# Mutating a minibinder against a copper amine oxidase-like domain protein

The target is a copper amine oxidase-like N-terminal domain-containing protein from Paenibacillus: MKKYFKPSLLAILVLAALSGKAIASGSGSISIDVNNDRIDTDAASYIDHGTTIVPLNVLQKIPGISVAWNNSNKTVTIVQNKKTITLVAGQNSAAIGSNRVKLPVASLIKNGRVMVPLRFIAEAADAYIGWNPYTRNVHVVKPTPEMIEKTKSSNLAEARQATLKLPTVRLLKPITQGVGSDSKYYYFPEGKADQIFMTIGNGVEYLEAINGHLEQKWVARFDGKGTIKGPFFLPDIAEEVGKQPAISSDRITFFKQILPIGEADYGFIEKNGQITTLGHHDMPGLYDFFVIPEEK

The starting binder has 84 residues: GKFEKGLEIAFNISKALLKEFLEKNIKGKVVFDIKLPEFDVNFILTLYRDSDGDVIIELEIENTQPDPSNPMLNRMYFKYKLKK

Co-folded model of the target and the binder:
Amino acid sequence: MKKYFKPSLLAILVLAALSGKAIASGSGSISIDVNNDRIDTDAASYIDHGTTIVPLNVLQKIPGISVAWNNSNKTVTIVQNKKTITLVAGQNSAAIGSNRVKLPVASLIKNGRVMVPLRFIAEAADAYIGWNPYTRNVHVVKPTPEMIEKTKSSNLAEARQATLKLPTVRLLKPITQGVGSDSKYYYFPEGKADQIFMTIGNGVEYLEAINGHLEQKWVARFDGKGTIKGPFFLPDIAEEVGKQPAISSDRITFFKQILPIGEADYGFIEKNGQITTLGHHDMPGLYDFFVIPEEK
Amino acid sequence: GKFEKGLEIAFNISKALLKEFLEKNIKGKVVFDIKLPEFDVNFILTLYRDSDGDVIIELEIENTQPDPSNPMLNRMYFKYKLKK
Repeated sequence: MKKYFKPSLLAILVLAALSGKAIASGSGSISIDVNNDRIDTDAASYIDHGTTIVPLNVLQKIPGISVAWNNSNKTVTIVQNKKTITLVAGQNSAAIGSNRVKLPVASLIKNGRVMVPLRFIAEAADAYIGWNPYTRNVHVVKPTPEMIEKTKSSNLAEARQATLKLPTVRLLKPITQGVGSDSKYYYFPEGKADQIFMTIGNGVEYLEAINGHLEQKWVARFDGKGTIKGPFFLPDIAEEVGKQPAISSDRITFFKQILPIGEADYGFIEKNGQITTLGHHDMPGLYDFFVIPEEK
Repeated sequence: GKFEKGLEIAFNISKALLKEFLEKNIKGKVVFDIKLPEFDVNFILTLYRDSDGDVIIELEIENTQPDPSNPMLNRMYFKYKLKK
């Protein structure tokens, strides 16, 4: 065990701030997430004629499809439910069942890797594609039936946990935020699981459940000098991106999680800003919400 | 994703180390610098007592594969005073 102090927290904060700005301004390679999992690709993805071209192994990660390569005839076969999609490397058309469809860009073999047009294939496989041009990140989203069913639990705590575990799409321009907090907060309109505000440090993000996935609709930063009016339970805002949501309940349920000890304070916030802390409860994991008997 | 699982593991380890710090009645400052490469998590846990004898918990966490689309979770730190 080390018994001496590491470099000061001030030095760490400076490094974190610089890293945040560098991430926001990056122009490097394309990154791909499938249902919140970063995919380690065996070849670099790129954009050709406005179409994202990816290695075949990205498609193999999408739930509910089978993907096969036949090297003797250079054919990719994708099966989802009753639908069969066939592509031949080098051709700019695909077969969907008995029909042929023109591709925006042909699939090809590059450095021994099969490369395919992502959006066409993902959409044909009933997956949603989100592209963030600021971070150069592709979100491929196809929630499983199990994921969706869990969000419908009559137990509100289970529904909230399941909702936060959904695949998440973040398409907004990132904003620079400081690090450092004694707690992570979760805010829900009372009785709801589909509108979620989360804070850590001087930042907040709003996520909304839409069609079986989460979408980031709004982000904001506080600095104690903000002049933009935010939701009634948050401080005045210094900077924001996206659209502030309408709050679907008259009051807010909150969980203030003290992450190092796995415990949370919880209660309500009224429209006038009055905070009522109802109690303290174990909350060992990030999304280990619990039932609040007073919550309607 | 695997980073979120890594955070949960880091918090569980931190809680266990805090429990041992309290049970052993450790008086000095202790620093744990722990890497969870399978989950893209590095974290530093510091445990010590302030001038009143209250236990201070500092936890710094880094995502070693930072996600530019989710900057709030790329680097975090927490400082908490245990009121027992």

The site combines nonpolar surface, exposed backbone and charged side chains. Helix 1 of the binder lies against target L259, I261, G285 and L286. Strand 4 forms backbone hydrogen bonds with target S181, while the preceding loop reaches target R38 and R170 and sets M72 against target I200 and V204.

All structures and binding outcomes here come from computed predictions, not measurements. Each design is made from, and compared with, the best one so far, called the incumbent. Residues belong to the binder unless marked as the target's.

## Design 1: E8N + K15Y

E8N + K15Y leaves the binder's predicted hold on the target far looser. In the incumbent's helix 1, E8 rests against target G285 and K15 against target I261. Asparagine shortens the first side chain, and tyrosine replaces the second with a bulky ring. Either could spoil the fit, but the variant cannot be placed reliably enough to tell.

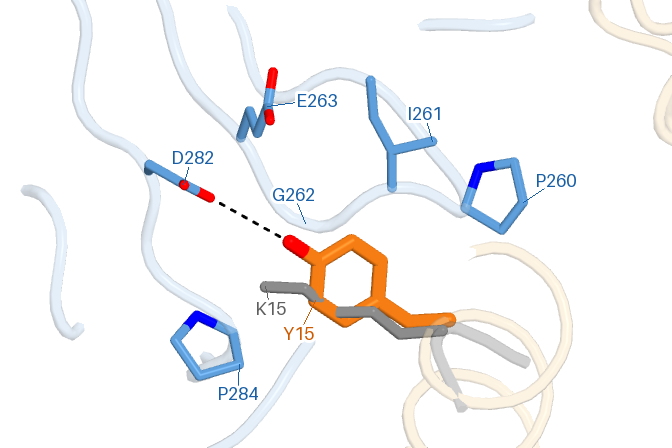
K15Y near target P260, I261 and G262, with the old side chain in gray, the new one in orange and target residues in blue. Throughout, dashed lines are the polar contacts of just the one model drawn; some don't hold up in repeat predictions, and the text doesn't count them.

## Design 2: K15E + L73V

Relative to the incumbent, K15E + L73V is predicted to strongly disfavor complex formation. Glutamate reverses the charge beside target I261, and valine shortens a loop residue that only grazes target K184. Lysine's long hydrocarbon stem may suit the isoleucine better, although no dependable bound structure emerges to show it.

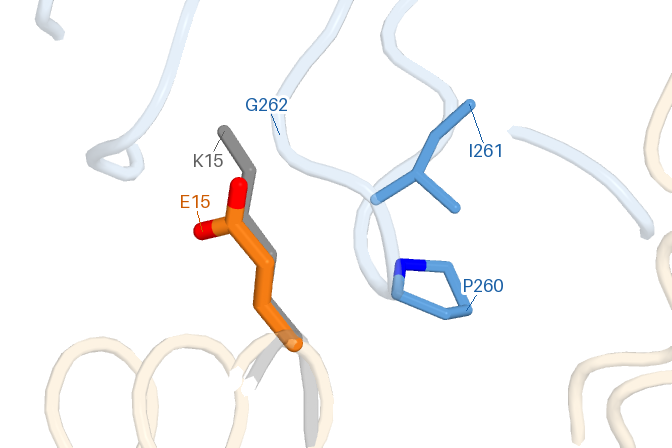
K15E, overlaid on the incumbent's pose, beside target P260, I261 and G262.

## Design 3: S14D + F32E

S14D + F32E is computed to be highly unfavorable for binding. S14 in helix 1 just brushes target P260, and F32 in strand 1 makes no lasting target contact. The variant's placement is uncertain, and these sparse contacts do not explain the loss. An added carboxylate might disturb the binder's own fold.

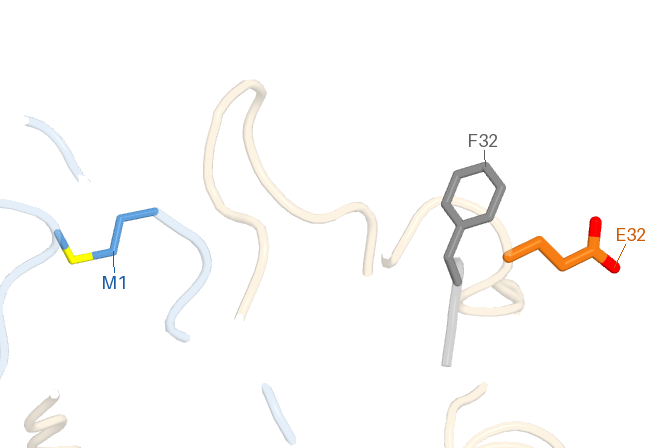
F32E, shown with target M1.

## Design 4: Q65R + N70V

The predicted interaction between the target and the Q65R + N70V variant benefits greatly. In the loop, Q65 has no steady partner, whereas R65 lies along target R38 and forms a salt bridge with target D40. V70, like the asparagine before it, touches target R170.

The binder also shifts. E8 reaches target L286, and S69 meets target R170 and makes a backbone hydrogen bond to target Q216. D67 escapes the like charge of target D33 but gives up its salt bridge with target R38, and M72 leaves target Q177. Arginine's reach and charge plausibly help, though neither mutation is tested alone. Both are carried forward in the new incumbent.

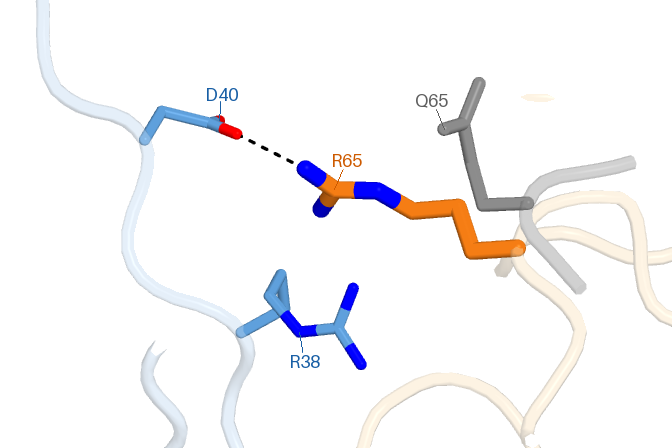
Q65R beside target R38 and D40.

## Design 5: P68R + S69D

Variant P68R + S69D is modelled as a severely compromised binder. In the incumbent's loop, P68 sits against target T135 and P174, and S69 engages target R170 and Q216. The new contacts cannot be assigned with confidence. Losing proline's rigidity or serine's compactness may upset the loop's shape.

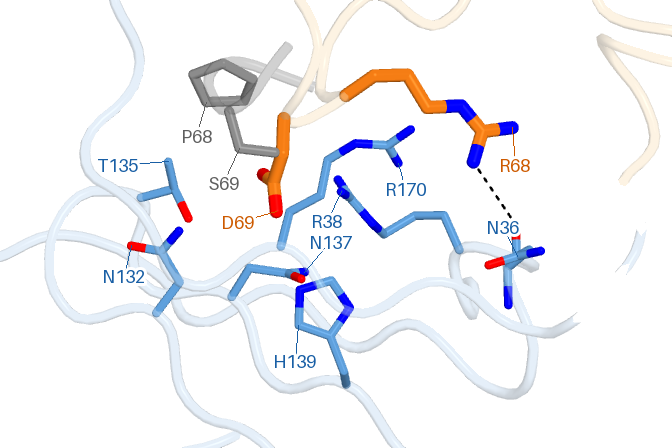
P68R + S69D among target N132, T135 and R170.

## Design 6: E8Q + Y80F

E8Q + Y80F leaves the computed hold on the target much looser than the incumbent's. E8 touches target L286 and hydrogen-bonds to its backbone, whereas Q8 merely rests on target G285. In strand 4, F80 lacks the tyrosine hydroxyl and, as the binder shifts, keeps target I258 but trades target I261 for D182 and P260.

K15 gains a hydrogen bond to the backbone of target I261, but P71 and L73 lose target I175 and M198, respectively. Even conservative mutations can apparently unseat distant contacts.

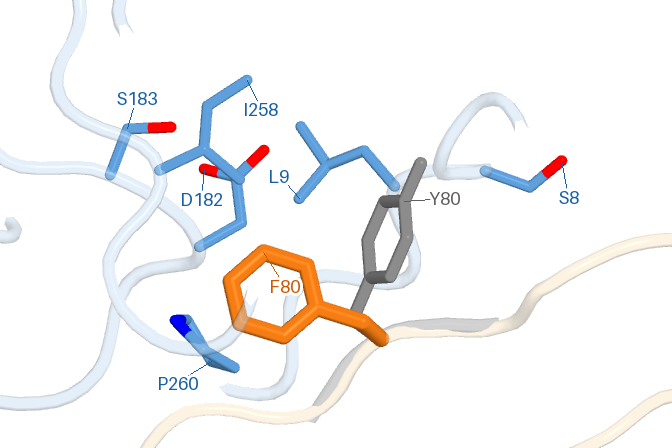
Y80F near target D182, I258 and P260, with the old binder overlaid on the new pose.

## Design 7: E4R + R65T

Relative to the incumbent, E4R + R65T is expected to disfavor complex formation heavily. E4R reverses a helix charge beside target Y287, and a neutral threonine cannot reproduce the salt bridge from R65 to target D40. That loss is a plausible cause, but the variant's position is unresolved and either mutation could be responsible.

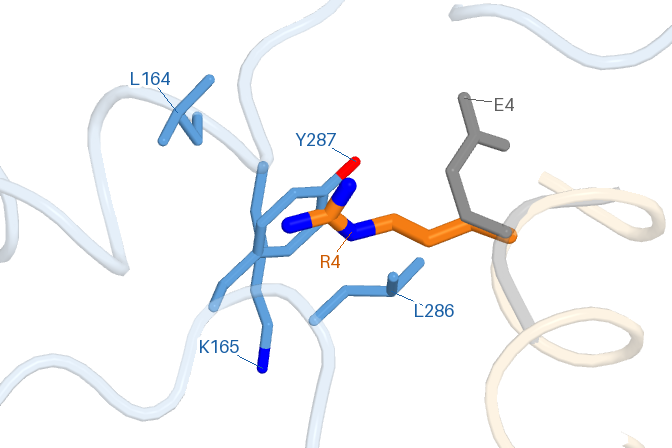
E4R, overlaid on the incumbent's pose, near target K165, L286 and Y287.

## Design 8: G1E + M72R

G1E + M72R is predicted to be very unfavorable for binding. Position 1 only skims target N36 before and after. M72 nestles among target M198, I200, G203, V204 and E205. In a shifted pose, R72 hydrogen-bonds to target Q177 but loses target M198, V204 and E205, and L73 also leaves target M198. This largely nonpolar patch probably accommodates a charged group poorly.

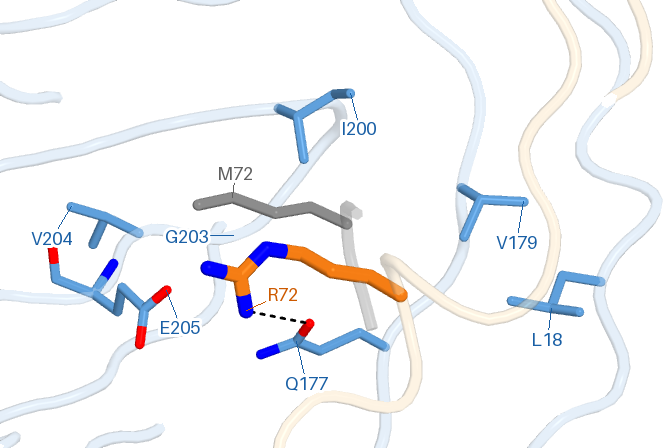
M72R among target Q177, I200, G203, V204 and E205.

## Design 9: F11W + K79Q

The modelled interaction between the target and the F11W + K79Q variant suffers. W11 keeps the contacts of F11 with target L259 and L286, adds target P284 and G285, and hydrogen-bonds to the backbone of that proline. Position 79 in strand 4 remains at the fringe of target D182. Elsewhere, F78 gains target P260 and L73 loses target M198. The contacts, richer around the larger ring, do not readily explain the decline.

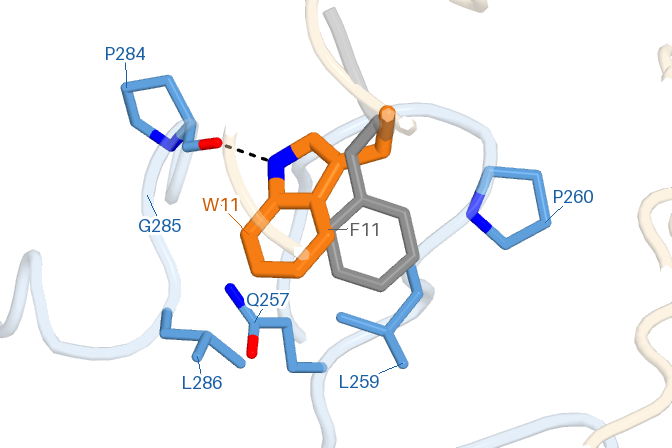
F11W beside target L259, P284, G285 and L286.

## Design 10: K15T + P68L

Variant K15T + P68L behaves in the prediction as a badly compromised binder, with no well-defined placement. Threonine is short and a poor helix former, so it may not reach target I261 as K15 does. Leucine stays nonpolar where P68 meets target T135 and P174, but lacks the ring that restrains the backbone.

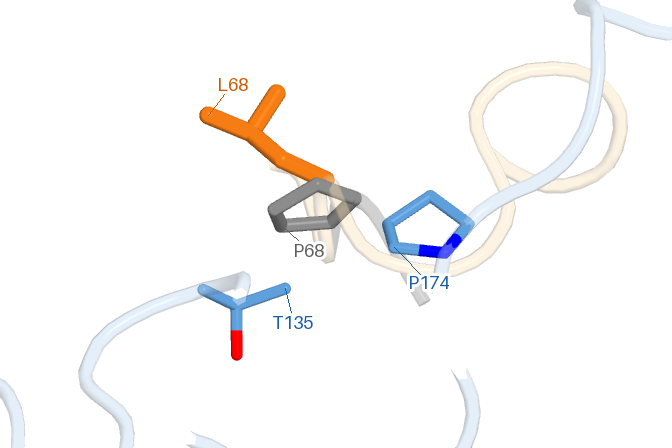
P68L, overlaid on the incumbent's pose, beside target T135 and P174.

## Design 11: P68M + F78H

P68M + F78H leaves the binder's predicted grip far looser. The loop again loses its proline. In strand 4, F78 lies against target D182, S183, I200 and L259, and the smaller, more polar histidine may cover the nonpolar part less well. The variant's contacts are too uncertain to separate these effects.

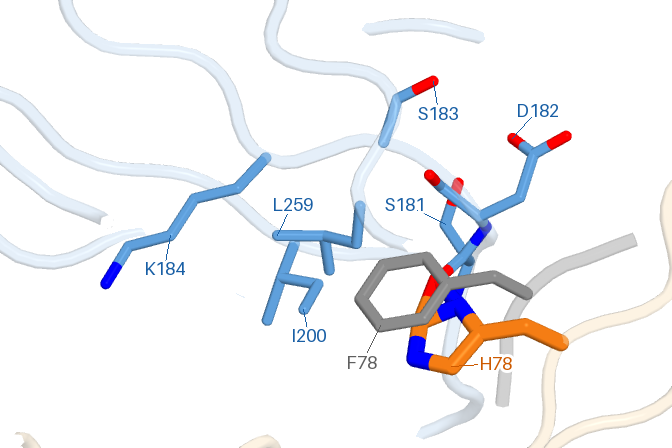
F78H among target D182, S183, I200 and L259.

## Design 12: E8R + L18Y

Relative to the incumbent, E8R + L18Y seems in the prediction to disfavor complex formation. In helix 1, Y18 settles against target I261, which L18 scarcely reaches, but K15 loses that same partner as the binder moves. R8 touches target G285 and forfeits the hydrogen bond to target L286. As with Q8, this suggests that a carboxylate suits that stretch of backbone better.

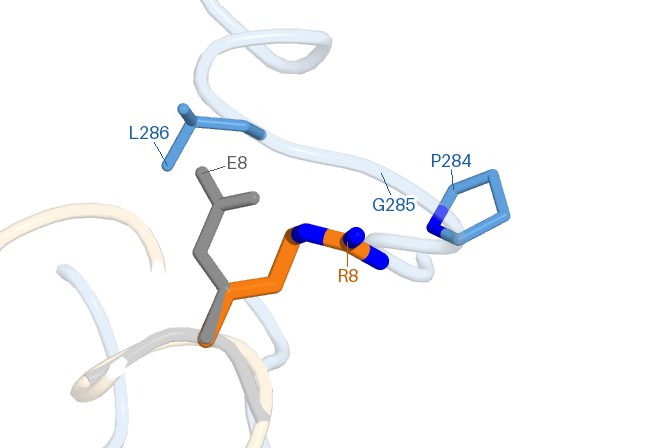
E8R near target P284, G285 and L286, with the old binder overlaid on the new pose.

## Design 13: F32K + M72F

F32K + M72F is computed to be favorable for binding. Position 32 still has no steady target partner. With a shift in pose, F72 retains the methionine's contacts and extends to target I175, G178, V179 and V219, while F78 gains target P260. The broad aromatic ring probably fills the nonpolar patch more fully, although a contribution from K32 cannot be excluded. This design becomes the incumbent.

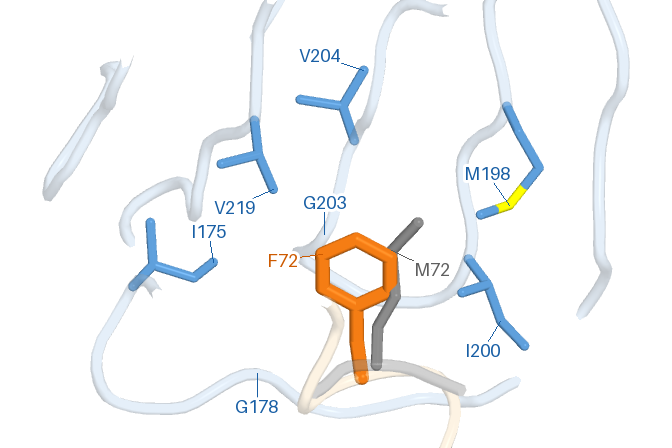
M72F among target I175, M198, I200, V204 and V219.

## Design 14: E4W + S69Y

The predicted interaction between the target and the E4W + S69Y variant suffers greatly. In the incumbent, E4 touches target L286, and S69 lies against target R170 with a backbone hydrogen bond to target Q216. Large rings may crowd either spot, but no trustworthy bound arrangement is available to confirm this.

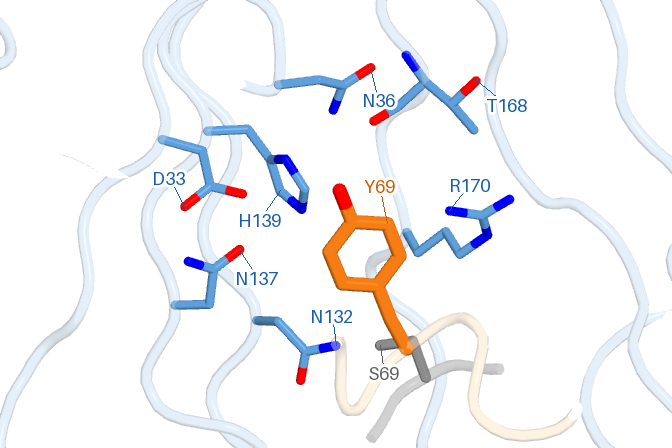
S69Y, overlaid on the incumbent's pose, near target N132, T168 and R170.

## Design 15: V70N + F72R

Variant V70N + F72R is modelled as a compromised binder. The restored N70 still touches target R170. R72 meets target Q177, G203 and V204 but abandons most of the nonpolar surface that F72 covers. D67 loses a salt bridge with target R170 and nears the like charge of target D33, while S69 loses its hydrogen bond to target Q216. As in design 8, arginine appears ill suited to position 72.

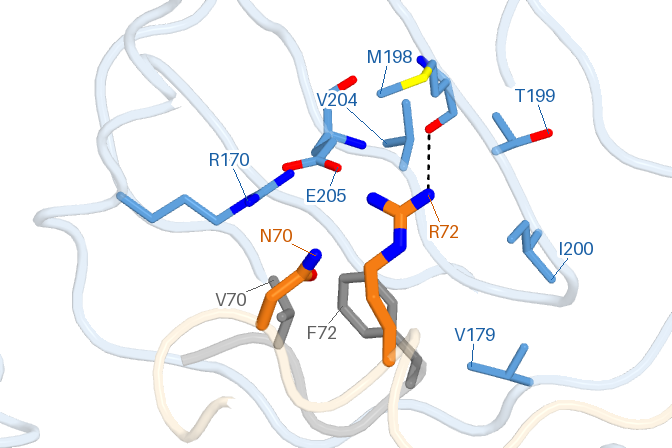
V70N + F72R near target R170, M198, I200 and V204, with the old binder overlaid on the new pose.

## What the target wants from a binder

The best design overall is design 13, which carries F32K + Q65R + N70V + M72F and is predicted to bind far better than the start, through a confidently modelled interface.

Its sequence is: GKFEKGLEIAFNISKALLKEFLEKNIKGKVVKDIKLPEFDVNFILTLYRDSDGDVIIELEIENTRPDPSVPFLNRMYFKYKLKK

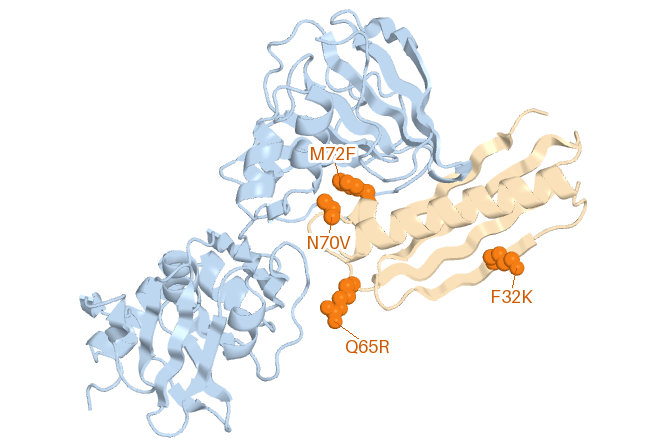
The final complex, with the target in pale blue, the binder in pale orange and side chains that differ from the start as orange spheres.

In the binder's loop, the predictions favor a large nonpolar ring at 72 for the patch around target M198, I200 and V204, and a long positive side chain at 65 for target D40. Between them, they favor proline at 68 and compact residues at 69 and 70, with acidic D67 paired to target R170.

In helix 1, they favor glutamate at 8 for the backbone of target L286, phenylalanine at 11 against target L259 and L286, and lysine at 15 beside target I261. Strand 4 contributes backbone hydrogen bonds from Y77 to target G180 and D182, while aromatic F78 and Y80 cover target I258 through I261.

The predictions argue against arginine at 72, replacing E8, K15 or P68, and bulk or charge at 69. Because every design pairs its mutations, these preferences for individual positions remain inferences.